Interviewer: How does a small binder cover a site where greasy helix surfaces lie among charged and polar side chains? The target is an HTH MarR-type domain-containing protein from an Acidobacteriota bacterium.

Its sequence: MPDHERDLVSGVIQLANLLTRRLAPIFERAKVTPQQWSILAALEDSESSMTLAGLARKLMVSKQNMTGMIARLEQLGLAERNEDPKDLRSSRVQLTRRGRALVEKLRPLYEDWCGKLGHDVPEREIAALTRTVDRLISELEQG

The starting minibinder: MSFETLFKIQYLRFLIAIYLAGKEKGITPEEVRRRLEDKGRAFWDVFDDFNRYQARKKGSKEYLKFFFKLLS

Backbone model:
Amino acid sequence: MPDHERDLVSGVIQLANLLTRRLAPIFERAKVTPQQWSILAALEDSESSMTLAGLARKLMVSKQNMTGMIARLEQLGLAERNEDPKDLRSSRVQLTRRGRALVEKLRPLYEDWCGKLGHDVPEREIAALTRTVDRLISELEQG
Amino acid sequence: MSFETLFKIQYLRFLIAIYLAGKEKGITPEEVRRRLEDKGRAFWDVFDDFNRYQARKKGSKEYLKFFFKLLS
């Protein structure tokens, strides 16, 4: 494996591990994973429900994986699925009242942490990182 | 950093770990996923378990240990 590819993989793993360590106290207290939280936060940012396919695309996961993640959130009482009135074969996902309350409690804690972590990283560099992550996810989910 | 980016970074680590576990065992990532799901586990339950494991281990570099236990 070329050195720069090895460095990229190692860097992604180290970043993910650091984020896990630093955010764990916030999310463990709320009894949700960061992944569940990210889905709930994405749903709060939408003024309306999102299609399950649209949510899967936004987070770049397969529809099958997103379906299971949403089913787990439904079991926790944090999200719910409804038929799309314009296409009864589609599902729309929205926060429950309990899910919205949870997001409202935890979002300021997350944002406070982000403000402390390194607010000096230029937006261009954050965007480039996000594009690289998207590309790598797509590659790893191919075939 | 957005919550979407946070999710994607954690998911990318999981996909990398699946790839590396498969490479170590001489099987494809698809076969790793199939084996992880074989005993009635949903894929994202494994994903959540992996993230809880990493949180308990404070982001340990021993992330492949998680998969080797499950794949044995």

Designer: By matching each patch's chemistry. All structures and outcomes here are computed, not measured. Each candidate makes swaps in the binder and is compared with the reference, the best design so far.

Interviewer: What about S2W/F7H/Y11M/E30Y?

Designer: Phe7 packs against target Gln35, Ser38, Leu59, Val61 and Met69, Tyr11 hydrogen-bonds to target Asn65 and Glu141, and Ser2 and Glu30 only graze the target. This is expected to hurt badly. No reliable pose emerges. Altering both aromatic contacts may be responsible, but no swap is isolated.

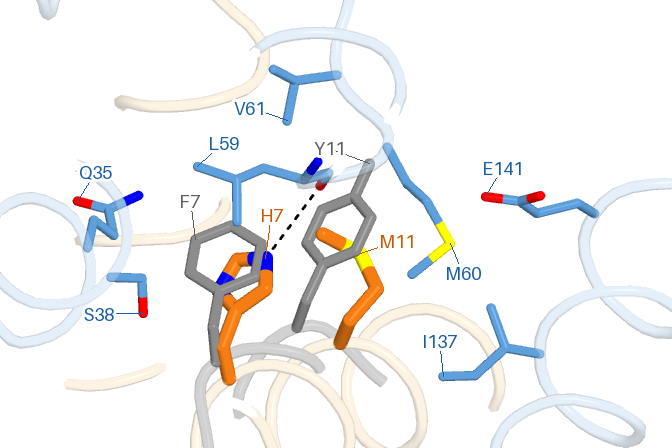
F7H and Y11M near target Gln35, Leu59, Val61 and Glu141, with old side chains gray, new ones orange and target residues blue. Throughout, dashed lines are the polar contacts of just the one model drawn; the text counts only contacts that most of the models share.

Interviewer: And R13T/D45E?

Designer: Arg13 hydrogen-bonds to target Asn17, Thr20 and the Ala16 backbone, while Asp45 pairs with target Arg72. The pair is expected to hurt. Thr13 touches target Ile13 and Ala16 but seems too short for those bonds, and Glu45 has no stable partner.

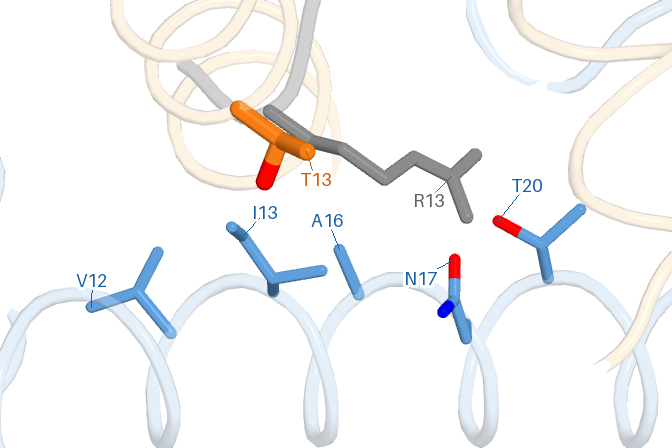
R13T beside target Ile13, Ala16, Asn17 and Thr20.

Interviewer: How does E4F/R33L/K58L/G59D fare?

Designer: Glu4 forms a salt bridge with target Lys58, though near the like-charged target Asp45. Binder Arg33 brushes target Asn65, binder Lys58 leans on target Arg21, and Gly59's backbone bonds to target Asn17. These swaps are expected to hurt. Phe4 packs on target Ala42, Lys58 and Leu59, and Leu58 keeps its contact, but the salt bridge and backbone bond disappear, perhaps outweighing the added packing.

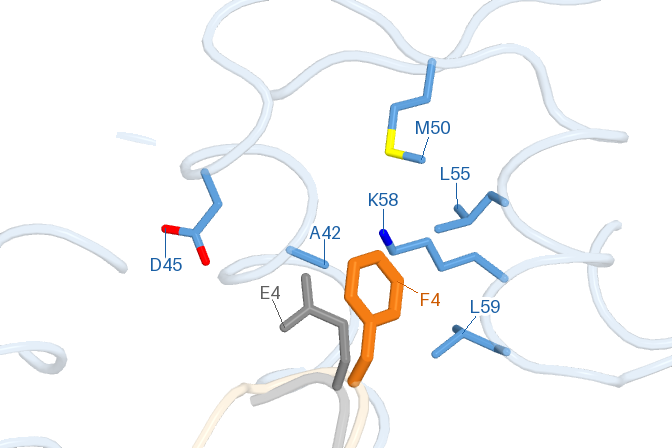
E4F among target Ala42, Asp45, Lys58 and Leu59.

Interviewer: Take M1R/F3M/K61H.

Designer: Met1 touches target Leu19 and Tyr110, Phe3 lies against target Trp37, Ser38, Ala41 and Tyr110, and Lys61 hardly reaches the target. The changes are expected to hurt. Arg1 and His61 find no lasting contact, and Met3 retains only Trp37 and Tyr110, suggesting a ring fills that space better.

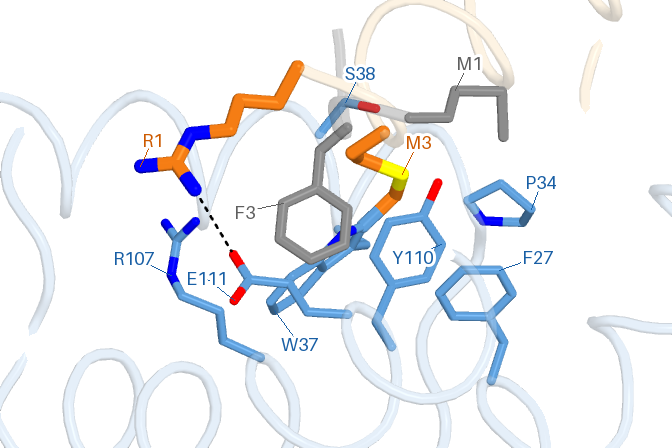
F3M and M1R near target Trp37, Ser38 and Tyr110.

Interviewer: What of F7Y/L12A/I16L?

Designer: Phe7 occupies the patch around target Leu59, Leu12 meets target Val12, Val133, Leu136 and Ile137, and Ile16 meets target Val9, Val12 and Ile13. Little change is expected, so the reference stays. Tyr7 keeps most of its contacts. Ala12 holds only Ile137, but Leu16 extends to target Leu136 and Leu140, possibly compensating.

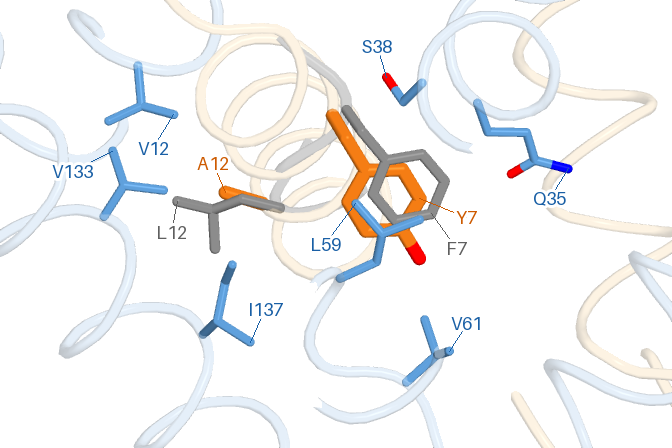
F7Y and L12A with target Val12, Leu59, Val61 and Ile137.

Interviewer: And S2A/L15M/F43G/G59H?

Designer: Leu15 rests on target Ile137, Leu140 and Glu141, and Phe43 on target Asn65. Ser2 skims target Tyr110, and Gly59 bonds to target Asn17. The set is expected to hurt severely, leaving no trustworthy pose. Glycine might destabilize the binder's third helix, though that is conjecture.

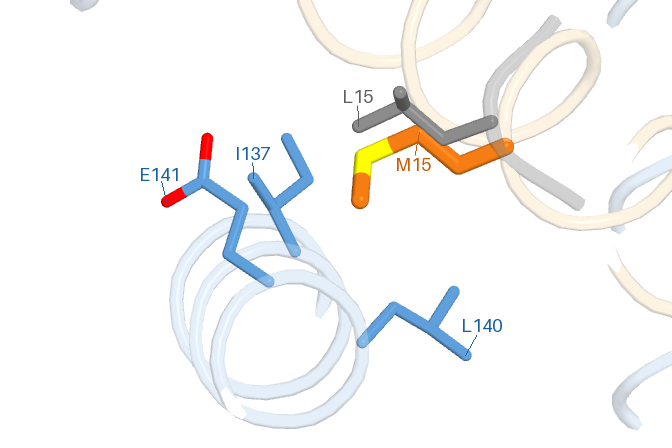
L15M beside target Ile137, Leu140 and Glu141.

Interviewer: Consider K8I/Y19M/W44Y/Y63R.

Designer: Lys8 pairs with target Asp134 and bonds to the target's Lys58 backbone. Trp44 covers target Asn65, Gly68 and Met69, Tyr63 touches target Ile13, and Tyr19 grazes target Leu140. This is expected to hurt greatly. Without a dependable pose, the missing lysine charge is only one suspect.

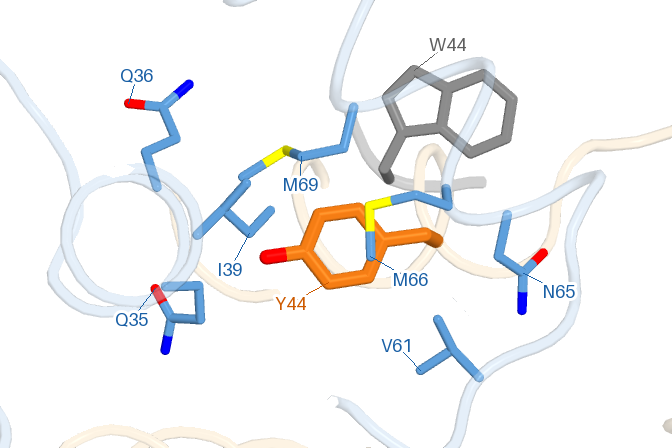
W44Y near target Val61, Asn65 and Met69.

Interviewer: What happens with D48E/K57S/G59S?

Designer: Asp48 hydrogen-bonds to target Thr33, Lys57 has no regular partner, and Gly59 bonds to target Asn17. This candidate is expected to help and becomes the reference. Glu48 keeps the Thr33 bond, Ser57 brushes target Arg21, and Ser59 loses contact. Elsewhere, binder Arg33 gains a salt bridge to target Glu141, which may contribute, although other contacts vanish.

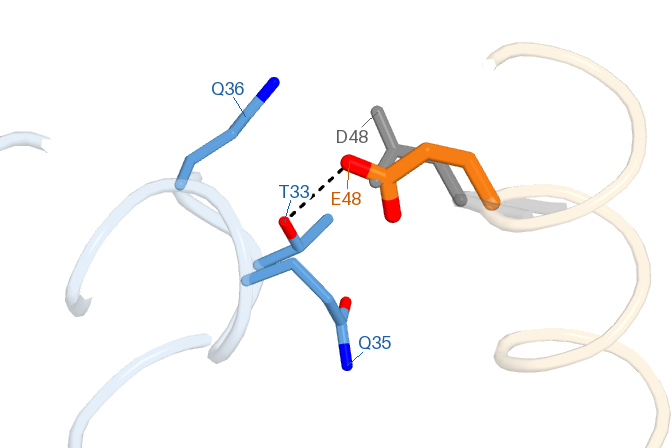
D48E beside target Thr33, Gln35 and Gln36.

Interviewer: From there, F7Y/Y63F?

Designer: Phe7 contacts target Gln35, Ser38, Leu59 and Val61, while Tyr63 just reaches target Ile13. Together they are expected to hurt. Tyr7 keeps the same neighbors, Phe63 loses touch, and binder Arg33 and Asn51 lose polar contacts. Since Tyr7 also appears in a neutral candidate, it cannot simply be blamed.

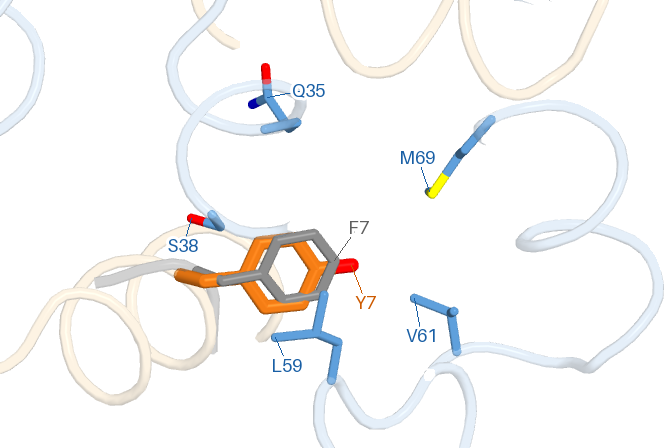
F7Y among target Gln35, Ser38, Leu59 and Val61.

Interviewer: And K8T/A55V?

Designer: Lys8 lies along target Leu59, Met60 and Ile137 and pairs with target Asp134. Ala55 skims target Thr20 and Arg21. These are expected to hurt a great deal. Val55 packs on Thr20, while Thr8 retains Met60 and Ile137 but no salt bridge. Both candidates lacking Lys8 fall sharply, suggesting its charge and reach matter.

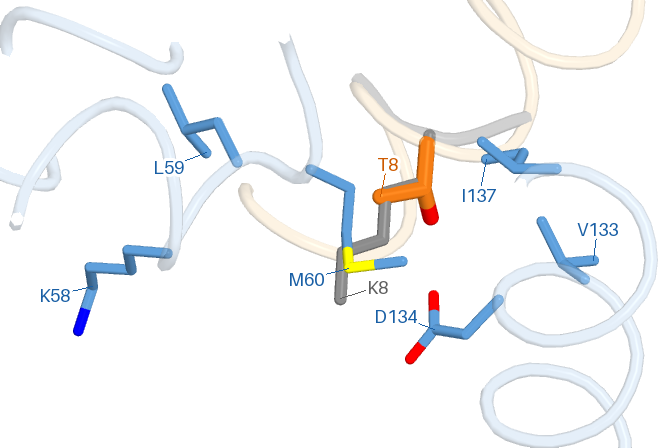
K8T near target Leu59, Met60, Asp134 and Ile137.

Interviewer: How about L15K/S57Q?

Designer: Leu15 sits on target Ile137, Leu140 and Glu141, and Ser57 brushes target Arg21. The combination is expected to hurt. Gln57 gains a backbone bond to Arg21, but Lys15 gives up Ile137, and binder Tyr11 and Arg33 lose Glu141. The added charge may disturb that corner.

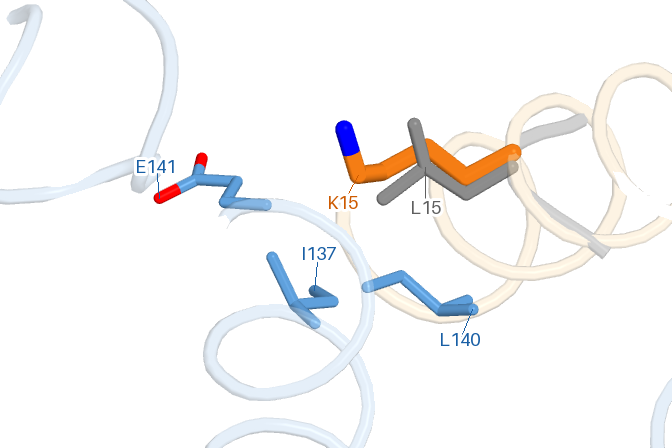
L15K against target Ile137, Leu140 and Glu141.

Interviewer: Take E4I/Y11K.

Designer: Glu4 pairs with target Lys58, while Tyr11 packs on target Val61 and Ile137 and bonds to target Glu141. This is expected to hurt. Ile4 keeps the packing without the charge. Lys11 pairs with Glu141 and bonds to the target's Met60 backbone, but leaves Val61, and binder Arg33 loses its bridge. The new ion pair apparently cannot repay those losses.

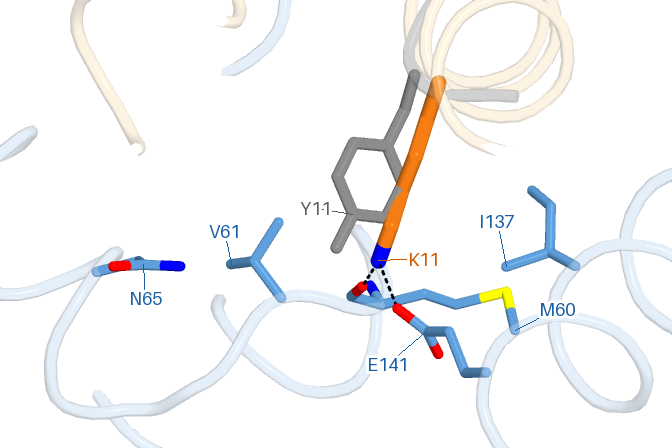
Y11K near target Met60, Val61, Ile137 and Glu141.

Interviewer: What about T5L/L6H/F43E/Q54V?

Designer: Thr5 and Gln54 hydrogen-bond to target Thr130 and Asn17 respectively. Leu6 packs on target Leu19, Leu23 and Tyr110, and Phe43 on target Asn65. The group is expected to help, making it the reference. Leu5 packs on target Thr130 and Val133, while His6 adds target Phe27 and a bond to Tyr110. Glu43 bonds to Asn65, and Val54 has no firm contact. Fuller packing along the binder's first helix is a plausible reason, though credit cannot be divided.

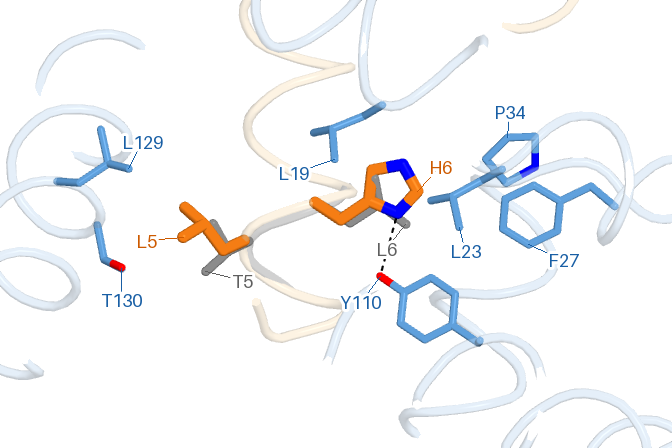
L6H and T5L with target Leu19, Phe27, Tyr110 and Thr130.

Interviewer: And D45E/N51T?

Designer: Asp45 now barely reaches target Arg72, and Asn51 bonds to target Gln35. The pair is expected to help and is carried forward. Thr51 keeps that bond and packs on target Pro34, probably a snugger fit. Glu45 again lacks a partner, so any contribution seems indirect.

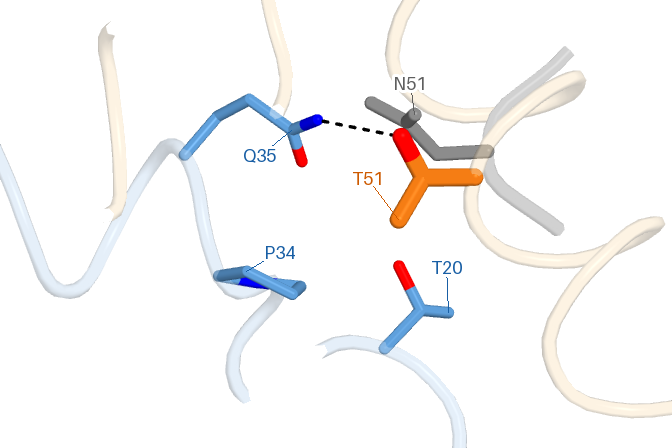
N51T beside target Pro34 and Gln35.

Interviewer: How does I9L/W44D compare?

Designer: Ile9 contacts target Leu15, Ala16 and Leu19, and Trp44 contacts target Asn65 and Met69. No real difference is expected, and the reference stands. Leu9 holds only target Leu15, while Asp44 keeps its neighbors and pairs with target Arg72. Loss and gain may cancel.

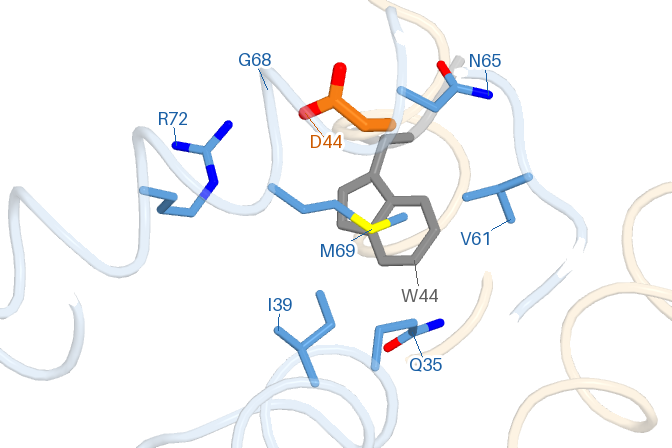
W44D near target Asn65, Met69 and Arg72.

Interviewer: And L5F/F47V?

Designer: Leu5 touches target Thr130, and Phe47 touches target Gln35. These swaps are expected to hurt. Phe5 spreads onto target Leu15, Leu129 and Val133, and Val47 still meets Gln35, but binder Met1 and Gln10 lose bonds to the target's backbone. The larger ring may shift the helix, or valine may offer too little surface.

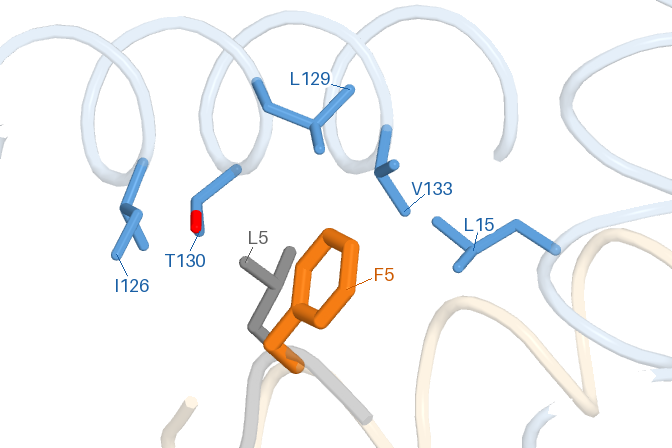
L5F among target Leu15, Leu129, Thr130 and Val133.

Interviewer: Which design is best overall?

Designer: The one carrying T5L/L6H/F43E/D45E/D48E/N51T/Q54V/K57S/G59S, predicted to be far better than the start, with a confidently modelled interface.

Its sequence: MSFELHFKIQYLRFLIAIYLAGKEKGITPEEVRRRLEDKGRAEWEVFEDFTRYVARSKSSKEYLKFFFKLLS

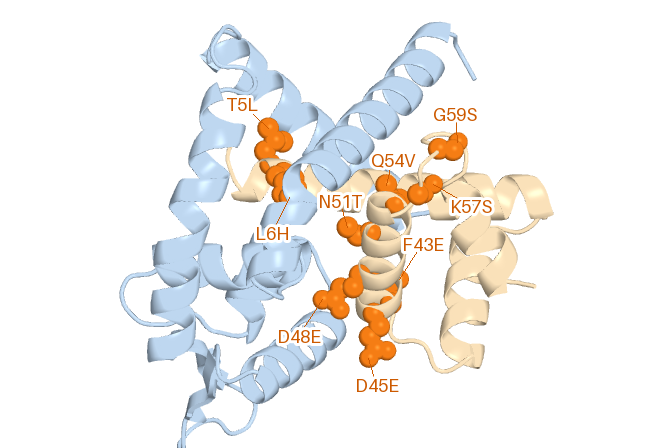
The final complex, with the target pale blue, the binder pale orange and side chains that differ from the start as orange spheres.

Interviewer: What does this target want from a binder?

Designer: The predictions favor a first helix that carries most of the interface, with aromatic Phe3, Phe7 and Tyr11 and aliphatic side chains at binder positions 5, 9, 12, 15 and 16. His6 fits beside target Tyr110. Binder Glu4 and Lys8 supply opposite charges to target Lys58 and Asp134, while binder Gln10 and Arg13 hydrogen-bond around target Ala16 and Thr20. On the third helix, polar Glu48 and Thr51 suit target Thr33 and Gln35.

Since swaps come in groups, the cautions are inferences. The predictions argue against replacing Lys8, shortening Arg13, making position 4 greasy, removing rings at 3 or 11, or putting lysine at 15. Extra contacts from a single side chain do not guarantee a better predicted interface.